# Side-chain replacements in a nanobody against a core-binding domain

The target is a core-binding (CB) domain-containing protein from Eubacteriales, possibly just one domain of it, and the binder is a 118-residue nanobody.

Target: MTKEEVLSKLMFDVELKGLSKNTKDEYYSRVKSYQNHYNKPATELGEEDIREFLRYLTTEKKLASASVNTYNSALRFLYGVTLNIKLNLRQIPRHRKQRKFPDI

Starting design: QVQLQESGGGLVQAGGSLRLSCAASGSISSNNAMGWYRQAPGKEREFVAAISDDGQARYADSVKGRFTISRDNAKNTVYLQMNSLKPEDTAVYYCAVDSNDRPASLYWGQGTQVTVSS

Co-folded model of the target and the binder:
Amino acid sequence: MTKEEVLSKLMFDVELKGLSKNTKDEYYSRVKSYQNHYNKPATELGEEDIREFLRYLTTEKKLASASVNTYNSALRFLYGVTLNIKLNLRQIPRHRKQRKFPDI
Amino acid sequence: QVQLQESGGGLVQAGGSLRLSCAASGSISSNNAMGWYRQAPGKEREFVAAISDDGQARYADSVKGRFTISRDNAKNTVYLQMNSLKPEDTAVYYCAVDSNDRPASLYWGQGTQVTVSS
């Protein structure tokens, strides 16, 4: 599959699931950014590439955790729903907002 | 491999109706989804309608209430009933079929022309 074929399949799945226009636009943008970062279709990428991309977004692009989590969500949908490829997602954790606990 | 045979396009007056058909053959998962896209000259291909294997349908806002998607699972055929056609519906209509394989793939027909005259 080409990068464009991956995007077309993704958009079909988003429409079929009845997801909102905002989610559709977000998933398109996030997956397009991911494939362009590596200049490869997502079918040629895997768990290690996802991990490195999320690290790049956090450390080099300095995106907030909430923004990085939107990429994580789009990529989980892409591999789980669109490509139907099982990934070990426990190796790709979601970022959590750090809670400030009371001082002990 | 999946092969798609589209039919039913043509020229129709505004307010008229057409019914498109797309028969899918080859290696297709029983849990496939089917749909229709369209592309007008100089525009990007846009979603029209999709239907899951259990019959749940989705529509683009521009066609809701005028178009109805349906399927015959025994024939692996998807239909698009297009009513109240408008000149802006003029486009090449493409059948899309999800194989639901691993990895899943989206297959496209060659397209059928629909022309709506004012």

All structures and binding effects here are computed, and none is an experimental finding. Numbering is sequential along each chain, with no antibody scheme applied.

The starting design sits against a helix of the target. Binder residues A33 (CDR1), Y37 (framework), A50 (CDR2), D98 and L106 (both CDR3) pack around target F12, and D98 also forms a salt bridge with target K9. Further along, framework F47 rests on target E15, while R58 of CDR2 reaches target L16 and G18.

Each mutant carries one replacement in the binder and is compared with the reference, meaning the best design so far.

## 1. L to Y at position 106

Applied to the reference, L to Y at position 106 is predicted to disfavor binding strongly. This CDR3 leucine packs against target K9 and F12, whereas the mutant has no reliable pose. A longer, rigid ring may not fit there.

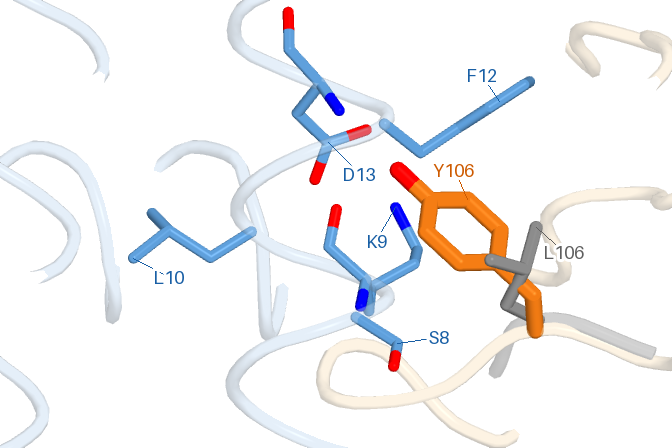
L to Y at position 106, overlaid on the reference pose near target K9 and F12, with the old side chain gray, the new one orange and target residues blue. Here and below, any dashes link polar atoms that lie close in one sampled model; the text counts only contacts that most of the models share.

## 2. A to Q at position 50

Predicted binding under A to Q at position 50 is severely impaired. The alanine's methyl group lies against target F12, and with glutamine the binder finds no settled placement. A long polar side chain probably suits this hydrophobic contact poorly.

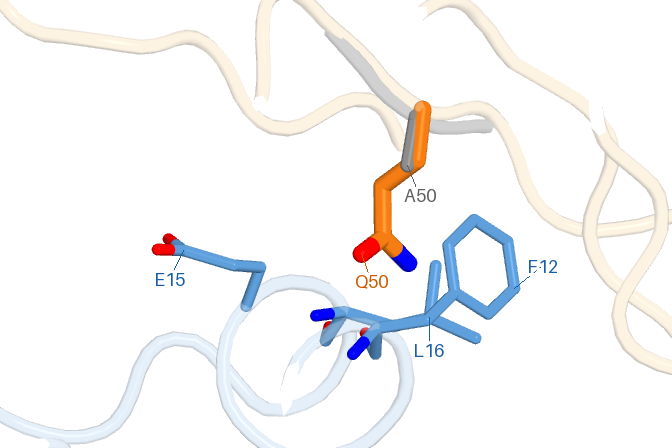
A to Q at position 50, overlaid on the reference pose beside target F12, E15 and L16.

## 3. D to Y at position 98

Introducing D to Y at position 98 sharply decreases the modelled affinity. D98 pairs with target K9 and packs on F12, though it lies near the like charge of target D13. Tyrosine gives up the salt bridge and adds bulk, and no dependable complex emerges.

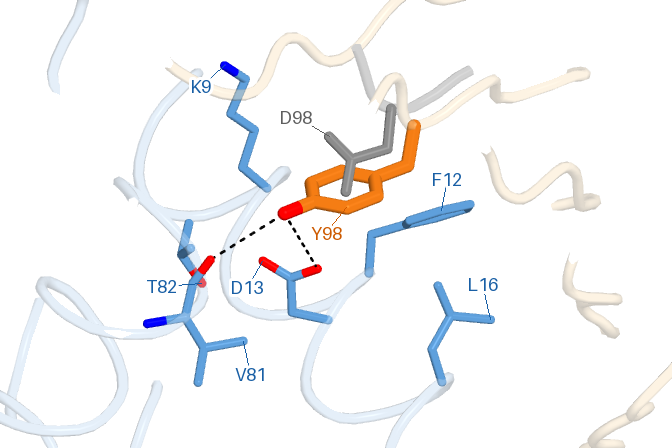
D to Y at position 98, with target K9, F12 and D13.

## 4. A to S at position 50

The mutant with A to S at position 50 is expected to engage the target far less strongly than the reference. Its pose is uncertain. Serine is barely larger than alanine, which suggests that polarity beside target F12 is a problem even without much added size.

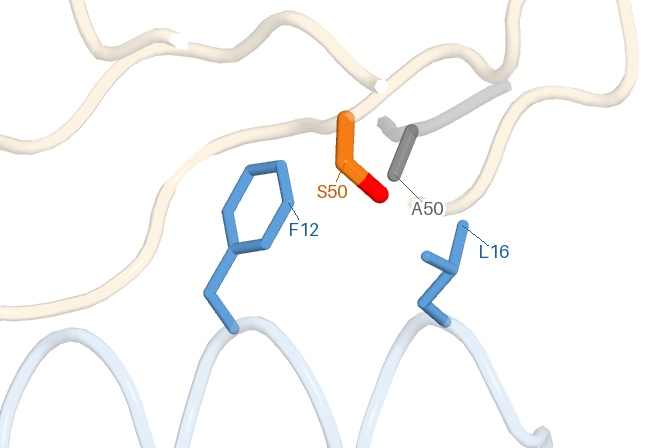
A to S at position 50, with target F12 and L16.

## 5. I to Y at position 51

I to Y at position 51 weakens predicted binding. Either residue at this CDR2 position only grazes target L16. Elsewhere, binder D98 loses its packing on target F12 and binder P103 gains contact with target T43, so the cost may come indirectly, through a shift of CDR3.

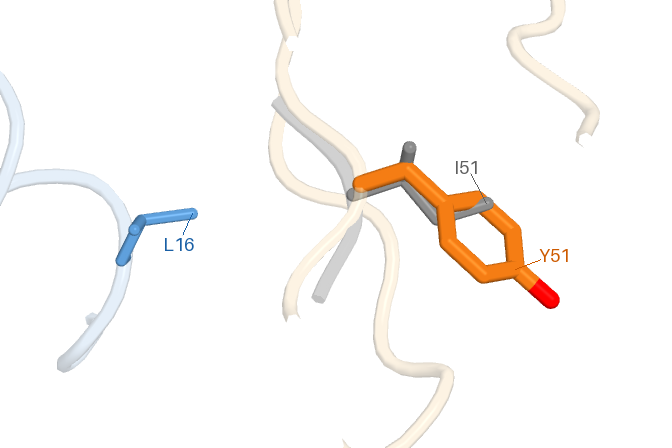
I to Y at position 51, with target L16.

## 6. D to K at position 98

With D to K at position 98, the computed association is much weaker than in the reference, and the pose is unresolved. Lysine could in principle pair with target D13, but it also puts a long, positive side chain where aspartate paired with the positive target K9.

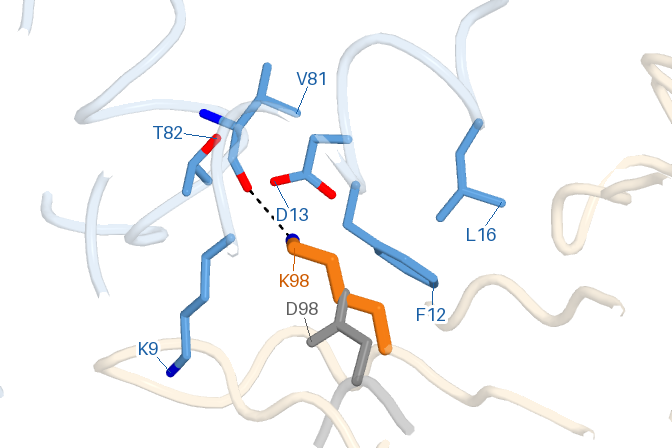
D to K at position 98, with target K9, F12 and D13.

## 7. N to Y at position 100

Applied to the reference, N to Y at position 100 favors binding in the model. The CDR3 asparagine only brushes target N84. Y100 hydrogen-bonds to target D13 and makes a backbone hydrogen bond with N84, while binder L106 gains packing on target S8. Tyrosine's reach plausibly lets the loop tie the helix to a second part of the target. This mutant becomes the reference.

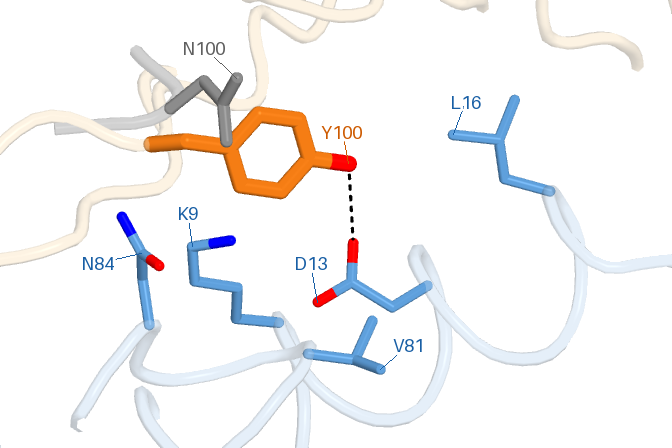
N to Y at position 100, with target K9, D13 and N84.

## 8. D to G at position 98

Modelled binding under D to G at position 98 is badly impaired, with no trustworthy pose. Glycine leaves no side chain to meet target K9 or F12 and may loosen CDR3. Excess bulk therefore cannot explain every loss at this position.

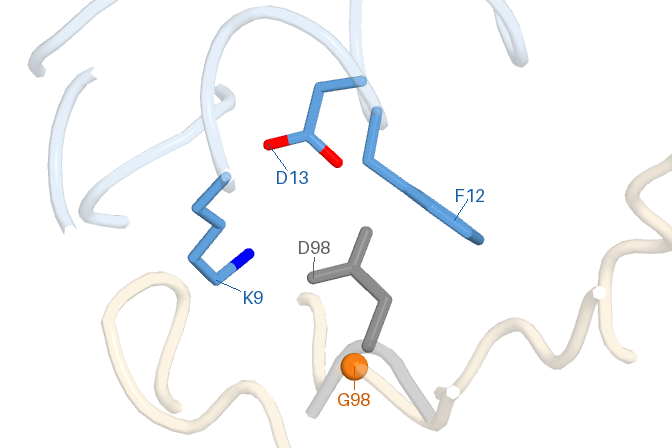
D to G at position 98, overlaid on the reference pose beside target K9, F12 and D13.

## 9. L to Y at position 106

Introducing L to Y at position 106, now alongside Y100, greatly decreases predicted affinity. The leucine packs on target S8, K9 and F12, and tyrosine again leaves the placement uncertain. The added hydrogen bonds at position 100 do not appear to compensate.

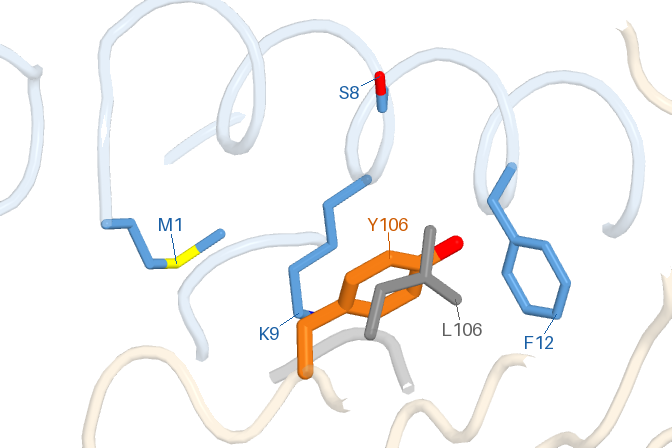
L to Y at position 106, with target S8, K9 and F12.

## 10. A to Y at position 104

The mutant with A to Y at position 104 is predicted to engage the target less strongly than the reference. Both side chains at this CDR3 position pack on target L83. The ring gains no new partner, and the contacts do not explain the loss.

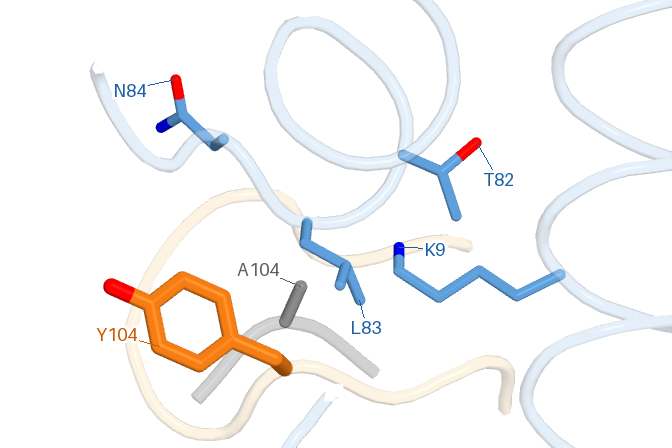
A to Y at position 104, with target T82, L83 and N84.

## 11. G to I at position 35

G to I at position 35 markedly weakens computed binding. This CDR1 glycine makes only glancing contact with target F12, and the mutant has no convincing pose. The absence of a side chain may be what leaves room for the phenyl ring.

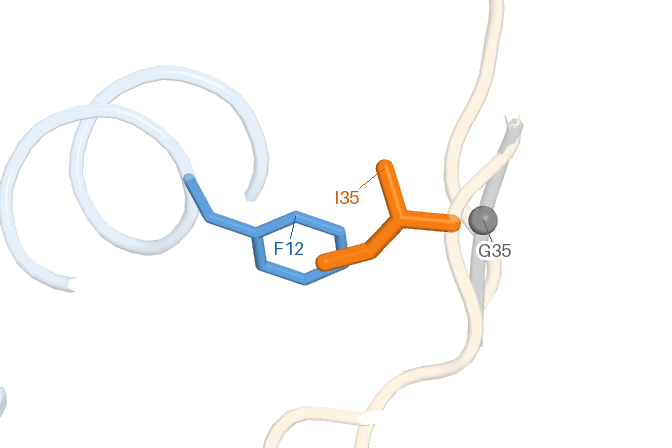
G to I at position 35, overlaid on the reference pose beside target F12.

## 12. A to G at position 33

With A to G at position 33, the predicted association is about as strong as in the reference. A33 packs on target L16, whereas glycine touches F12 and L16 only lightly. The methyl group seems to contribute little, and the reference keeps its alanine.

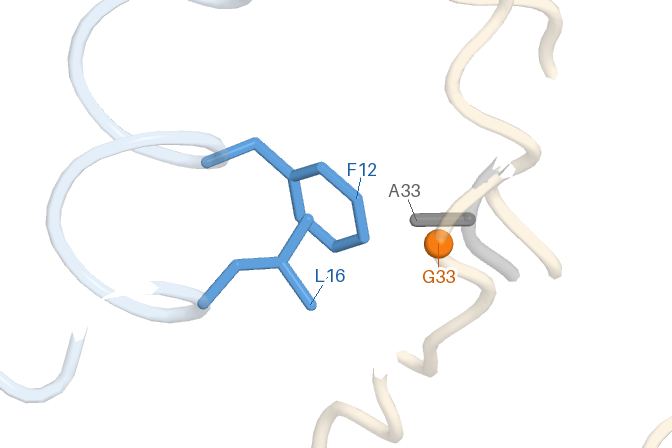
A to G at position 33, with target F12 and L16.

## 13. G to K at position 35

Applied to the reference, G to K at position 35 heavily disfavors binding in the model. A light touch on target F12 gives way to an undefined pose. Since hydrophobic isoleucine and charged lysine fare alike, lack of space is the simplest inference.

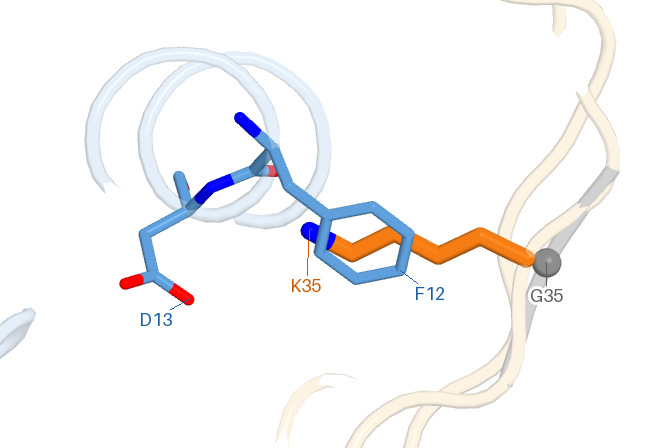
G to K at position 35, overlaid on the reference pose beside target F12 and D13.

## 14. D to S at position 101

Predicted binding under D to S at position 101 is essentially preserved. Neither residue holds a lasting contact with the target, so this CDR3 charge appears dispensable. The replacement is not carried forward.

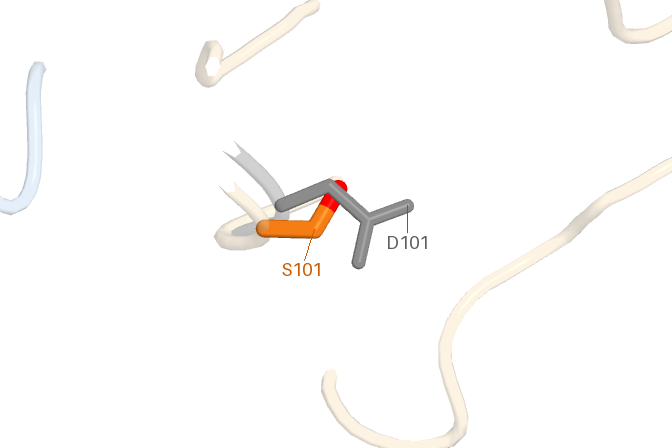
D to S at position 101, with no target residue close enough to be drawn.

## 15. R to N at position 58

Introducing R to N at position 58 increases the computed affinity. Arginine hydrogen-bonds to the backbone of target L16 and packs on L16 and G18. Asparagine bonds instead to the backbone of target E15 and still packs on L16. Binder A50 also gains packing on L16 as A33 loses it, suggesting that the shorter side chain lets CDR2 settle against the helix end. This mutant becomes the reference, with N58 and Y100.

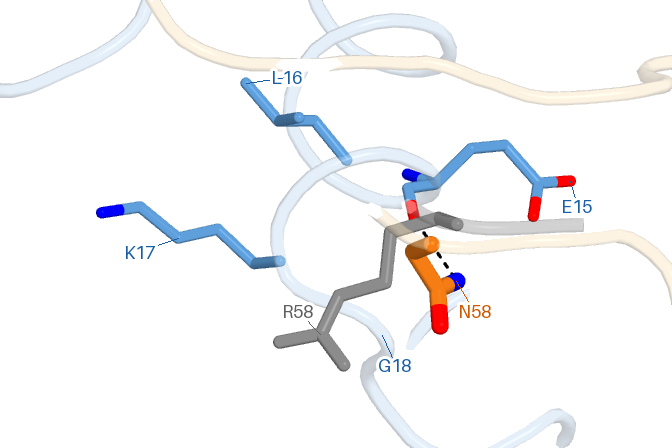
R to N at position 58, with target E15, L16 and G18.

## 16. D to S at position 98

The mutant with D to S at position 98 is expected to engage the target more strongly than the reference. Serine trades the salt bridge with target K9 for a hydrogen bond, keeps the packing on F12 and removes the negative charge near D13. Unlike tyrosine, lysine or glycine, it offers a short polar side chain, which is probably what this site needs. S98 joins the reference.

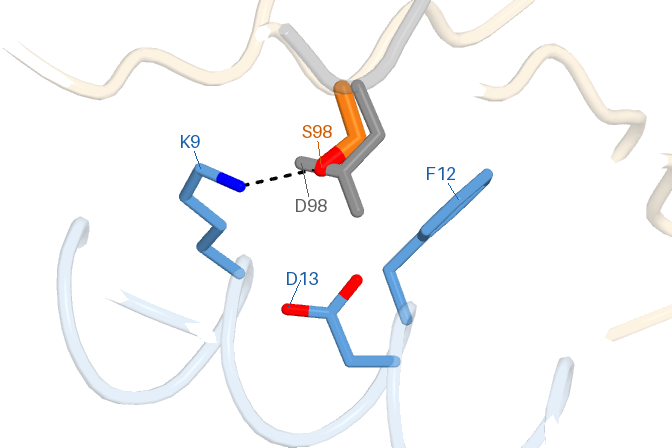
D to S at position 98, with target K9, F12 and D13.

## 17. A to P at position 104

A to P at position 104 has no clear effect on predicted binding. Proline packs on target L83 as alanine does. Set beside the tyrosine result, this suggests that compact side chains suit the position. The reference stays as it is.

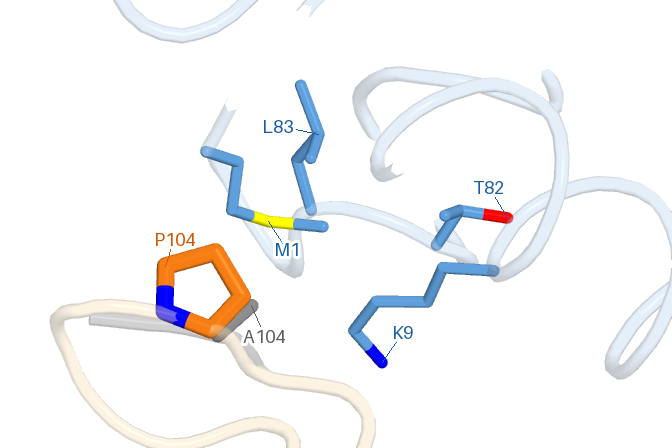
A to P at position 104, with target T82 and L83.

## 18. A to W at position 50

With A to W at position 50, the modelled association is far weaker than in the reference, and no stable placement is found. A50 now packs on both target F12 and L16, where an indole ring likely has no room. With the glutamine and serine results, this points to a need for something both small and nonpolar.

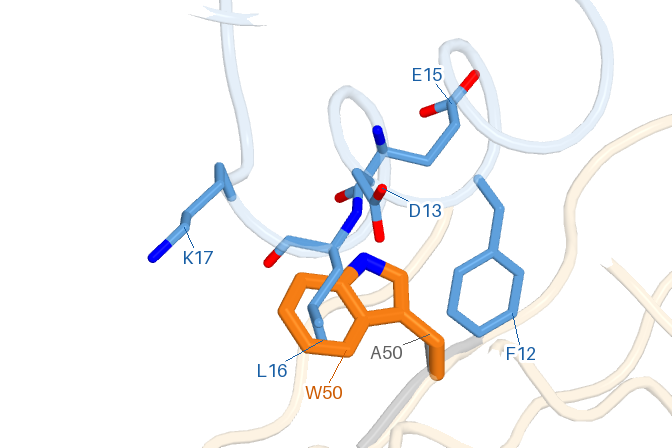
A to W at position 50, overlaid on the reference pose beside target F12, E15 and L16.

## 19. L to I at position 106

Applied to the reference, L to I at position 106 is roughly neutral for predicted binding. Isoleucine keeps the packing on target K9 but loses that on S8 and F12, while binder S98 gains a hydrogen bond to target D13. These changes may offset each other, and leucine is retained.

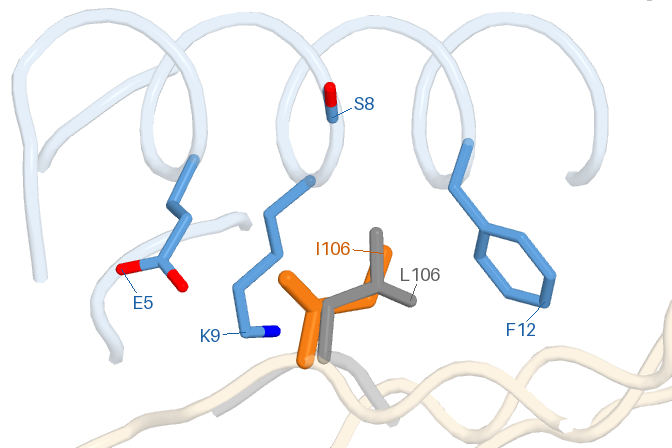
L to I at position 106, with target S8, K9 and F12.

## The resulting design

The best design is mutant 16, which combines N to Y at position 100, R to N at position 58 and D to S at position 98. Its predicted binding is far better than that of the start, and its interface is modelled with confidence.

Final design: QVQLQESGGGLVQAGGSLRLSCAASGSISSNNAMGWYRQAPGKEREFVAAISDDGQANYADSVKGRFTISRDNAKNTVYLQMNSLKPEDTAVYYCAVSSYDRPASLYWGQGTQVTVSS

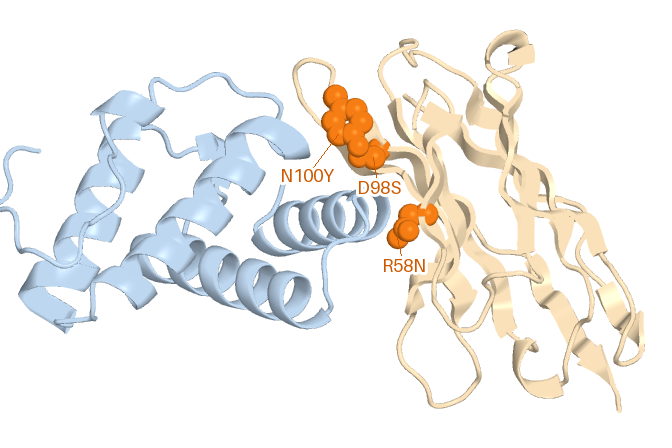
The whole final complex, with the target pale blue, the binder pale orange and the side chains that differ from the start as orange spheres.

## What this target wants

The predictions favor a close fit around target F12, provided by binder A33, Y37, A50, A96, S98 and L106. They favor glycine at position 35, a small nonpolar side chain at 50, and leucine or isoleucine over tyrosine at 106.

Around this center, they favor neutral hydrogen-bonding residues. Binder S98 and a backbone bond at S99 hold target K9, Y100 links target D13 and N84, and N58 meets the backbone of target E15, a residue on which binder F47 also packs. A compact residue at position 104 suffices against target L83.

The changes to avoid, by these predictions, are added side chains at 35, polarity or bulk at 50, tyrosine at 51, 104 or 106, and a large side chain or none at all at 98. Even a salt bridge may be worth giving up when it places a charge beside a like one on the target.